# Designing a nanobody against a DUF3168 domain-containing protein

The target was a DUF3168 domain-containing protein from Hyphomicrobiales: MSAPSHELVGLATARLRTYAPLTALIGANRVFLRVPDEERPPYVAMGEAVTRRSDVTCRRSTTVDLTVHAYSISSNSLQDVRAIADAVATALHDYPLALPTKRLVTLEHHGERVFYDVDGITGHAVVDFAAIIETP

The starting nanobody, numbered sequentially along its chain, was: QVQLQESGGGLVQPGGSLRLSCAASGFIDSILAMRWYRQAPGEEREFVAFIDWSSSFRNYADSVKGRFTISRDNGKNTLYLQMNSLKPEDTAVYFCVATFDESNTSWGQGTQVTVSS

The predicted pose of the binder on its target:
Amino acid sequence: MSAPSHELVGLATARLRTYAPLTALIGANRVFLRVPDEERPPYVAMGEAVTRRSDVTCRRSTTVDLTVHAYSISSNSLQDVRAIADAVATALHDYPLALPTKRLVTLEHHGERVFYDVDGITGHAVVDFAAIIETP
Amino acid sequence: QVQLQESGGGLVQPGGSLRLSCAASGFIDSILAMRWYRQAPGEEREFVAFIDWSSSFRNYADSVKGRFTISRDNGKNTLYLQMNSLKPEDTAVYFCVATFDESNTSWGQGTQVTVSS
């Protein structure tokens, strides 16, 4: 039996890897759970999945906060990562992921931040999601 | 509407192998994931294996990890379950299941796997 966060991250990754508007921006197979050494932007990296104890009204329900990171280096790095972030948000917001042993109740985009990394040239977006997941 | 047809079941000795197939036809474009379930006589159905439609994510019941492998033929609408190191407790009817969302699934008729001396 798999943890809710494990199933969520796995299926969200699979969805992003097959979402054509995103892969048109970053290329195929450029959504990573663990970014390879020396990998160069553009790409998307799955961020932390933080499990929170559900409210006491449902003991079979878990809230998972998920972040997704996007990176790009170009003459318009911030514009490029905003486009990537929009594609990521659209791919996952309200998308009915089929989890192996859990049930996805909601998956909602909650916002994003776009900025330059410390090198001053890499555009970086952090895209926030919240999911409610039930154990049947 | 999706139709599922399992095949490949049969009688095998402990330690043996079988490969189950599940052919999908109909409106397959809306499938999100596929699963294998099994049911032994007098028992509830048990989750066995899961694969998402893109074949990027797989998940297995603890009782079959390392022995069973789920896969899908790219370009063909066929799901497989490779079952190695079979044990008598693997004896069951195996069902192929297509998932469209949590409330909308299609099930095959099942194929019998019997593991005995």

All structures and binding outcomes here were computed by a model, not measured.

## Trial 1: L32Q+R58T

L32Q+R58T scored above the starting design. In the binder's CDR1, L32 had rested against target P96, whereas Q32 hydrogen-bonded to that proline's backbone and packed against target A98. Binder position 58, in CDR2, made no steady contact before or after, and binder F57 lost its contact with target P100.

The new hydrogen bond was a plausible source of the gain, though neither substitution was tested alone. This variant became the template, the design on which further substitutions were made.

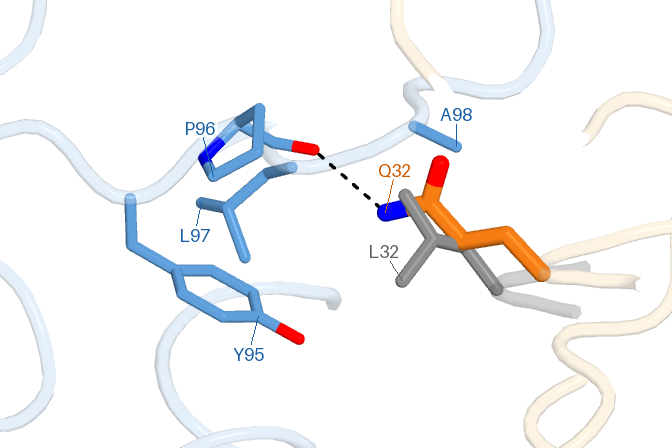
L32Q beside target Y95, P96, L97 and A98, with the old side chain in gray, the new one in orange and target residues in blue. The close-ups each come from a single predicted structure, whose polar contacts are dashed; a bond that most other predictions lack is treated as absent in the text.

## Trial 2: Q32E+R35G

Q32E+R35G was predicted to bind far worse than the template. Both CDR1 residues had hydrogen-bonded to the backbone of a target loop, Q32 at P96 and R35 at L99 and P100. The variant could not be placed with confidence. Glutamate and glycine lack side-chain donors for backbone carbonyls, so either might have loosened the hold on this loop.

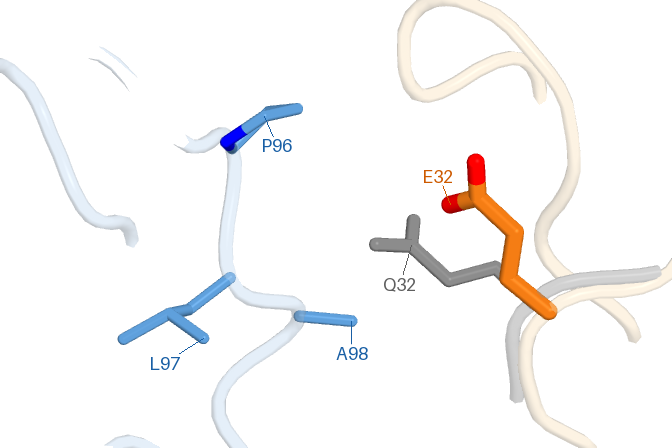
Q32E laid onto the template's pose, near target P96, L97 and A98.

## Trial 3: D52G+S54T+E102D

In silico, D52G+S54T+E102D underperformed the template by a wide margin. In the binder's CDR2, D52 had lain against target L11 and S54 had no steady partner, while E102 in CDR3 only grazed target R103. No reliable pose emerged. Glycine may have cost the L11 contact and made CDR2 more flexible, but its effect could not be separated from the others.

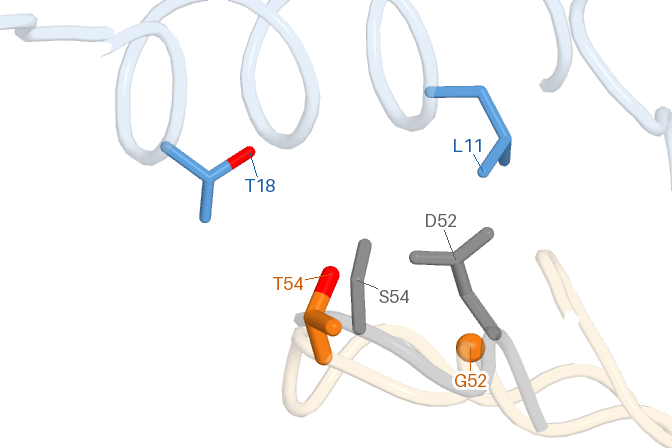
D52G and S54T with target L11 and T18.

## Trial 4: F50L+S54T+E102P

The combination F50L+S54T+E102P was far inferior by the score. Binder F50, in CDR2, had nestled against target L11, A98, L99 and P100, whereas S54 and E102 offered little direct contact. Leucine might have covered that nonpolar patch less fully, or proline might have distorted CDR3. The variant's placement was too uncertain to tell.

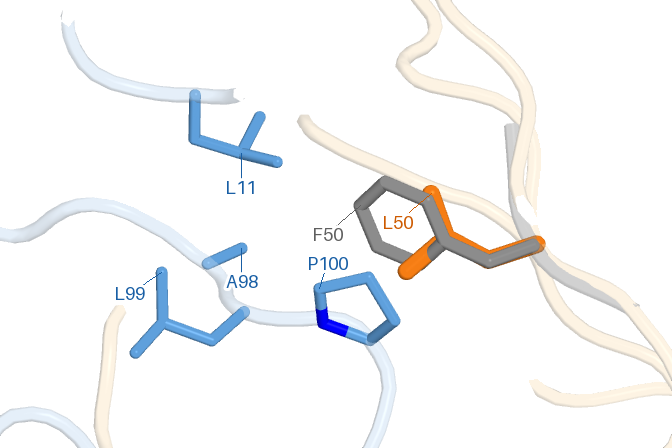
F50L superimposed on the template's pose, with target L11, A98, L99 and P100.

## Trial 5: F57Y

F57Y was predicted to bind better than the template. In CDR2, binder F57 had leaned on G10 and L11 of a target helix. Tyrosine kept those contacts and also reached target A14, suggesting that the hydroxyl let the side chain cover more of the helix. The template now carried L32Q+F57Y+R58T.

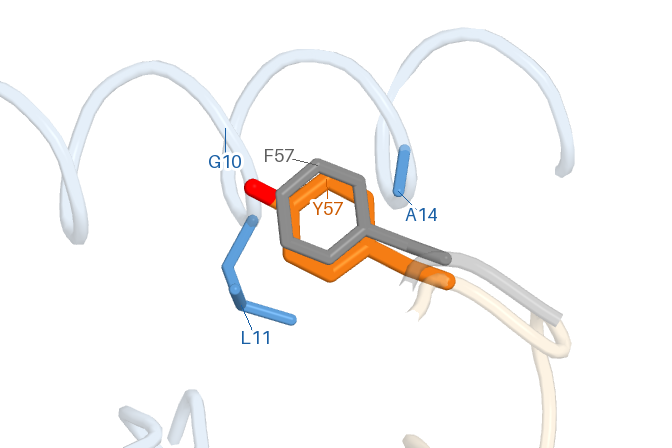
F57Y next to target G10, L11 and A14.

## Trial 6: R35M

R35M scored far below the template. The hydrogen bonds from binder R35 to the backbone of target L99 and P100 disappeared, M35 merely brushed P100, and the nanobody adopted a different pose. Methionine is long and flexible like arginine, but its side chain donates no hydrogen bonds, so those bonds probably helped orient the binder.

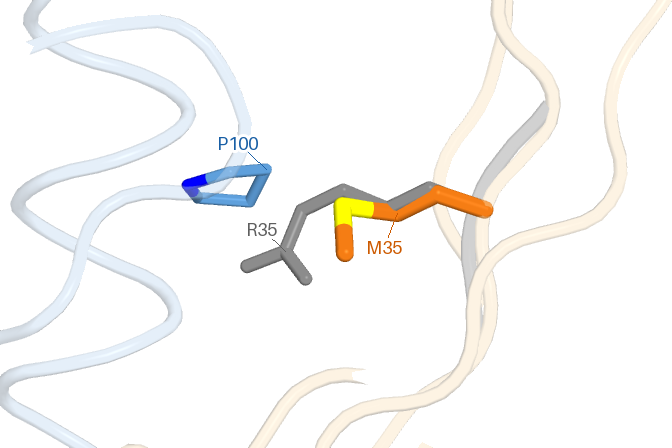
R35M near target P100, with the old binder laid onto the new pose.

## Trial 7: F50L

On its own, F50L was predicted to be severely damaging. The binder's phenyl ring had bridged L11 on the target helix and A98, L99 and P100 on the loop, and with leucine no convincing complex formed. Hydrophobicity alone seemed insufficient, perhaps because a smaller, branched side chain could not span both surfaces.

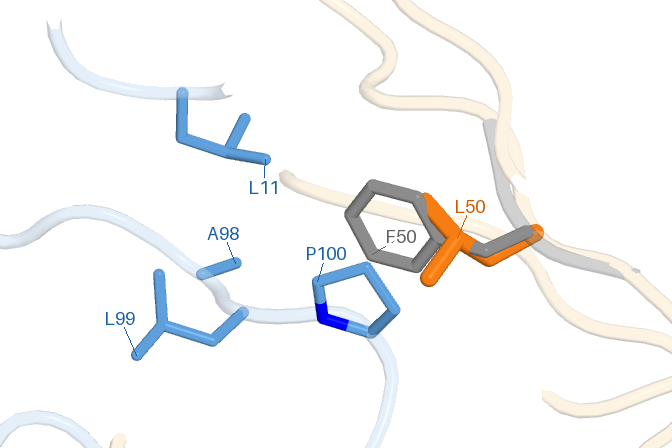
F50L placed in the template's pose among target L11, A98, L99 and P100.

## Trial 8: W53A+T99Q

With W53A+T99Q, the design scored far below the template. Neither binder W53 in CDR2 nor T99 in CDR3 had touched the target consistently, and the variant had no dependable pose, so contacts did not explain the result. A bulky tryptophan can support the shape of its own loop, but that role remained a guess.

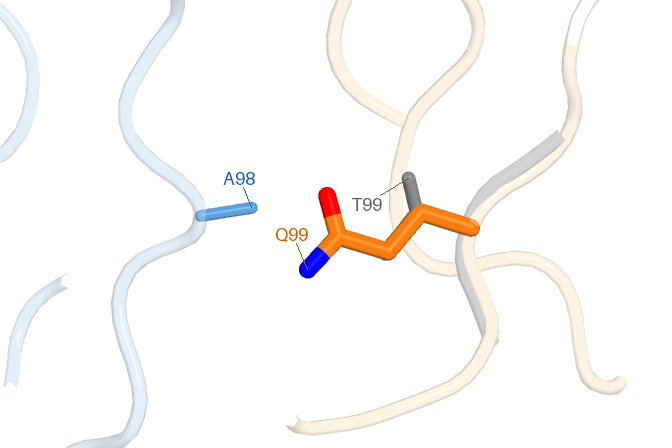
T99Q overlaid on the template's pose, near target A98.

## Trial 9: F50T

F50T heavily underperformed the template in silico. A short, partly polar side chain replaced the binder ring that had covered target L11, A98, L99 and P100, and the binding mode became uncertain. Like leucine, threonine probably offered too little surface for this patch.

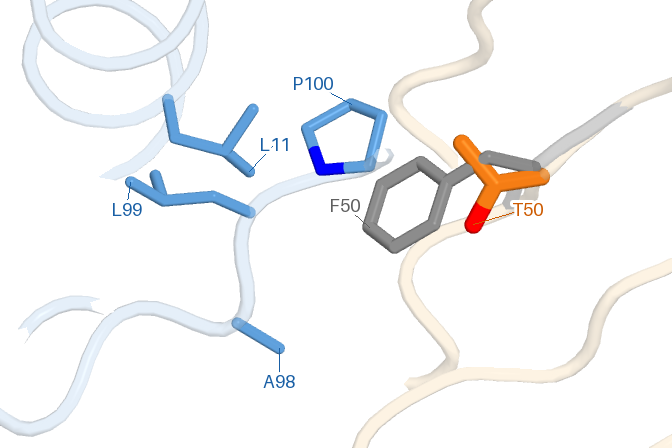
F50T set into the template's pose, facing target L11, A98, L99 and P100.

## Trial 10: D52W

The D52W variant was predicted to bind much worse. Binder D52 had sat against target L11, a neighbor that might seem to invite a hydrophobic partner, yet tryptophan gave no trustworthy pose. The indole may have been too large for the space, or aspartate may have helped shape CDR2.

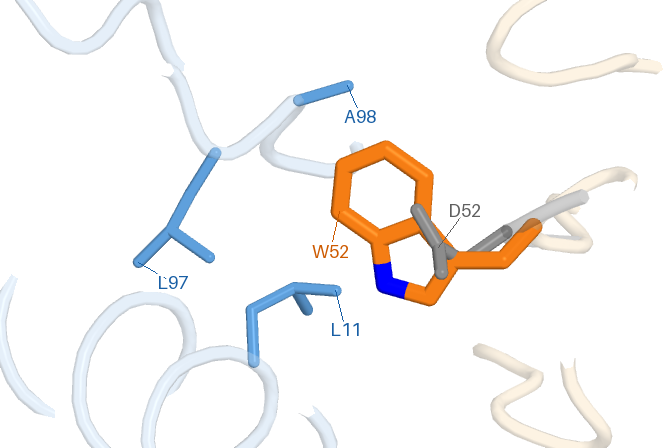
D52W laid onto the template's pose, beside target L11, L97 and A98.

## Trial 11: W53A+S56N+T99Q

By the score, W53A+S56N+T99Q was greatly inferior to the template. None of these binder positions had held a steady target contact, and the variant could not be positioned reliably, leaving the cause unclear. Adding S56N in CDR2 did not rescue the pair from trial 8.

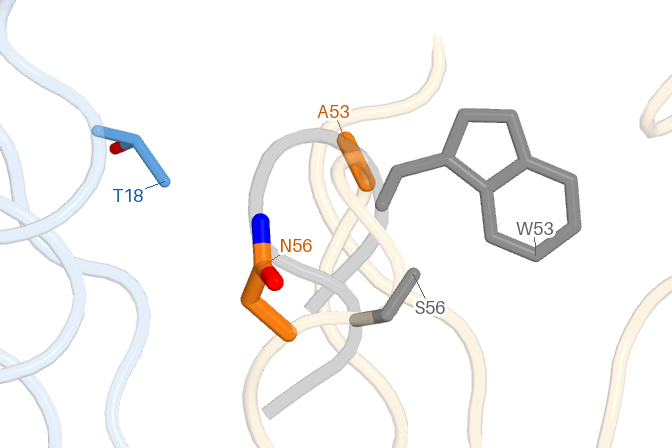
S56N and W53A superimposed on the template's pose, with target T18.

## Trial 12: R35I

R35I was predicted to be highly damaging. Isoleucine's nonpolar side chain could not reproduce the hydrogen bonds from binder R35 to the backbone of target L99 and P100, and no clear pose was found. Together with methionine, it pointed to a need for a donor here.

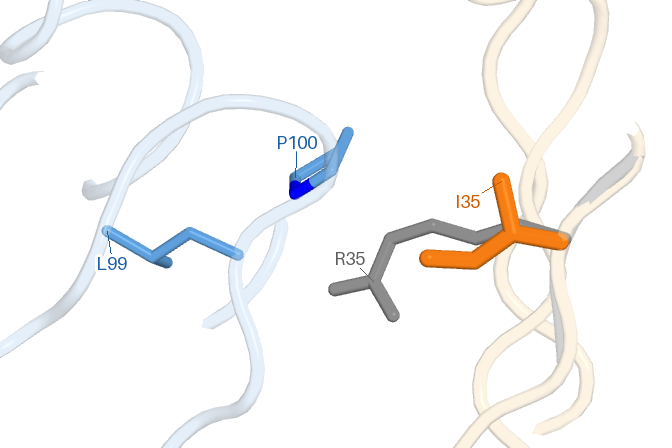
R35I overlaid on the template's pose, next to target L99 and P100.

## Trial 13: F50K

F50K scored far below the template. Lysine put a slender, charged chain where the binder's ring had met the nonpolar side chains of target L11, A98, L99 and P100. The variant lacked a credible pose, probably reflecting lost ring packing and perhaps the added cost of burying a charge.

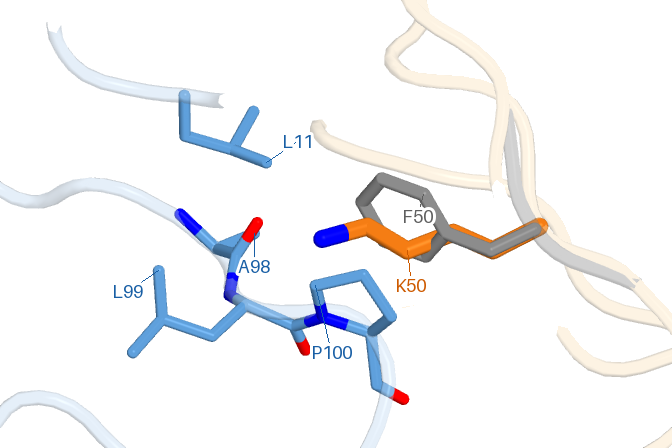
F50K placed in the template's pose, with target L11, A98, L99 and P100.

## Trial 14: F50Y+N59D

F50Y+N59D was predicted to bind far worse than the template. Binder Y50 still packed against target L11, A98 and P100 and gained a hydrogen bond to the A98 backbone, but lost contact with L99. In CDR2, binder D59 kept asparagine's contact with target P100 and hydrogen-bonded to target S2, while bringing its negative charge close to target E7.

Charge repulsion, altered ring packing or both may have outweighed the new hydrogen bonds.

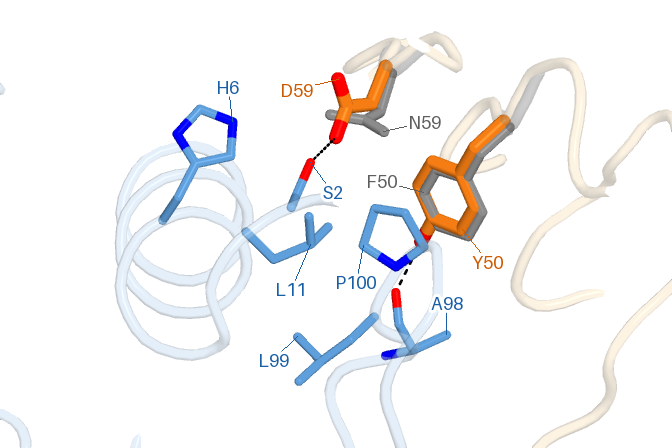
F50Y+N59D with target S2, H6, L11, A98, L99 and P100.

## Trial 15: F50K+N59V

The pair F50K+N59V underperformed badly in silico. Binder F50 and N59 had both rested on target P100, with the ring also covering the neighboring nonpolar patch, and the variant's placement was unresolved. Since F50K alone had already caused a large drop, this trial said little about valine.

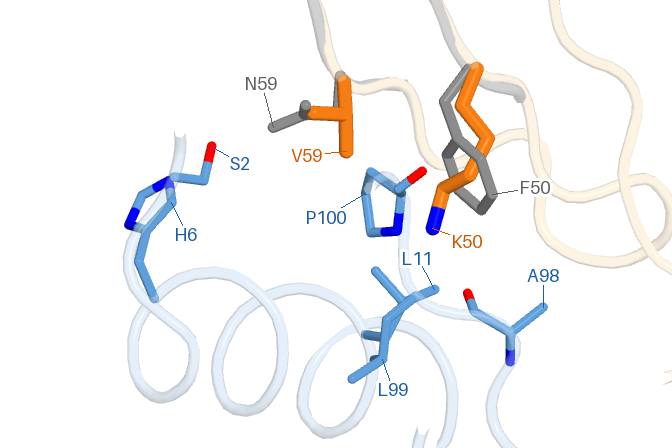
F50K+N59V laid onto the template's pose, with target S2, H6, L11, A98, L99 and P100.

## Trial 16: R35L+S55A+N59H

R35L+S55A+N59H was far inferior to the template by the score. Binder R35 had bonded to the target loop's backbone, S55 in CDR2 had touched target A14, and N59 had touched target P100. The variant yielded no reliable complex. Losing arginine was a likely cause, given R35M and R35I, although the other substitutions could have contributed.

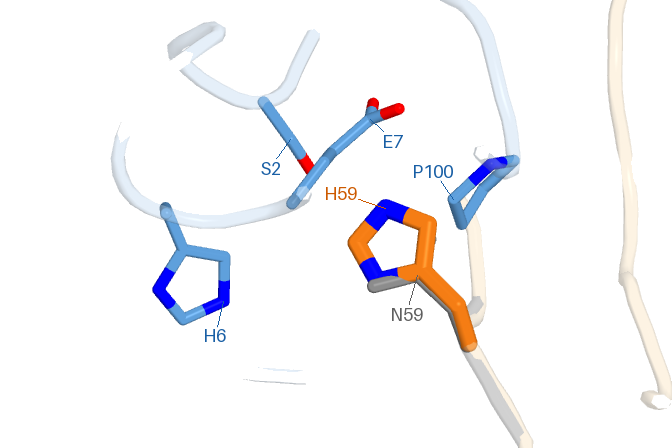
N59H set into the template's pose, near target S2, H6, E7 and P100.

## Trial 17: R35K

R35K scored below the template, though less drastically than R35M or R35I. Binder K35 kept the hydrogen bond to the backbone of target P100 but not that to L99, and binder Q32 lost its packing against target A98. Lysine's charged amine apparently did part of the job, while arginine's broader guanidinium group could engage more of the loop.

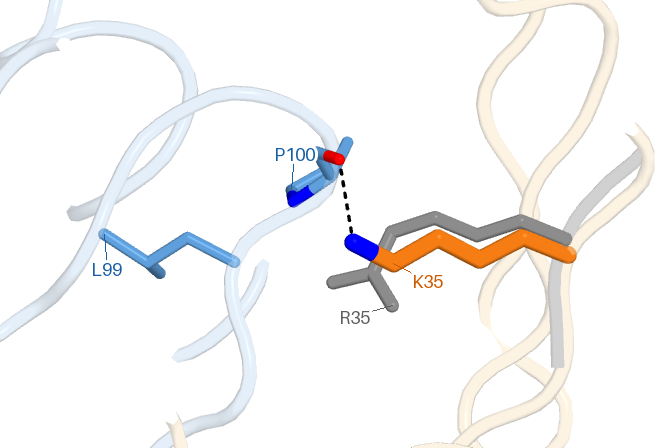
R35K beside target L99 and P100.

## Trial 18: I28T+S55T+T99Q

I28T+S55T+T99Q outperformed the template in silico and was carried forward. Binder T55 kept serine's contact with target A14 and extended to T18, a turn farther along the helix. Binder Q99 lightly touched target A98, where T99 had made no steady contact, and position 28 in CDR1 remained without a regular partner.

The extra methyl group at position 55 offered a plausible explanation, but no variant isolated it. The presence of T99Q here also suggested that W53A had been the likelier problem in trials 8 and 11.

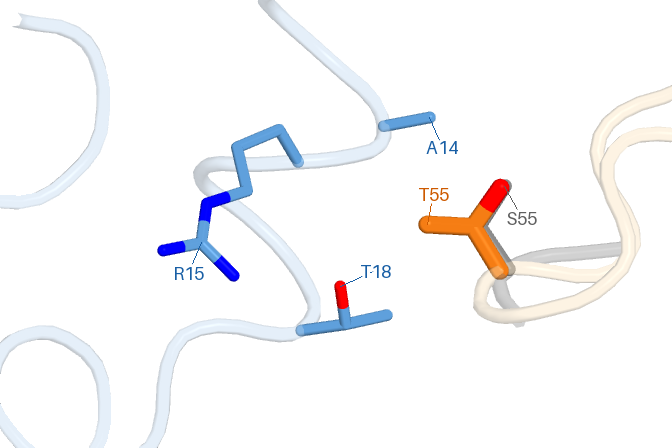
S55T alongside target A14, R15 and T18.

## The final design: I28T+L32Q+S55T+F57Y+R58T+T99Q

The best design combined the substitutions of trials 1, 5 and 18. It scored far above the starting nanobody, and its interface was predicted with confidence.

Its sequence was: QVQLQESGGGLVQPGGSLRLSCAASGFTDSIQAMRWYRQAPGEEREFVAFIDWSTSYTNYADSVKGRFTISRDNGKNTLYLQMNSLKPEDTAVYFCVAQFDESNTSWGQGTQVTVSS

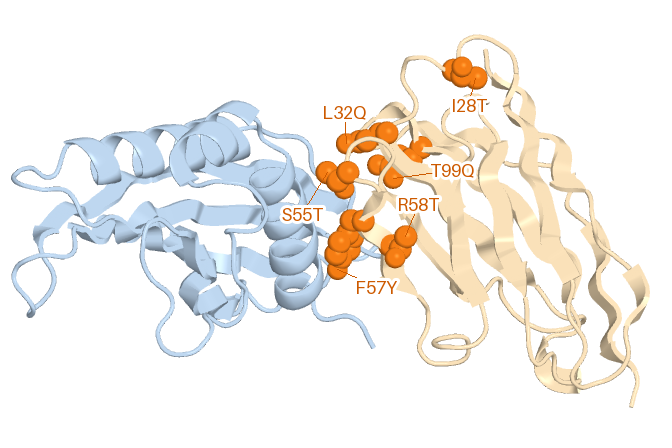
The whole final complex, with the target in pale blue, the binder in pale orange and side chains that differ from the start as orange spheres.

## What this target wants from a binder

The predictions favored a binder that held both the target loop from P96 to T101 and the helix face from G10 to T18. Along the loop, they favored side chains able to hydrogen-bond to backbone: binder Q32 at target P96, and especially binder R35 at target L99 and P100. Between loop and helix, they preferred the broad, nonpolar ring of binder F50. Binder N59 and framework residue F47 added packing against target P100, with F47 also reaching T101.

Along the helix, gains accompanied modest enlargements that preserved existing contacts. Binder Y57 covered target G10, L11 and A14, and binder T55, introduced with other substitutions, met A14 and T18. The compact binder D52 stayed against target L11.

The predictions argued against nonpolar residues or even lysine at binder position 35, nonaromatic residues at 50, and tryptophan at 52. With less certainty, because these came in combinations, they also discouraged removing binder W53, adding a hydroxyl to binder F50, or placing a negative charge at binder position 59, near target E7.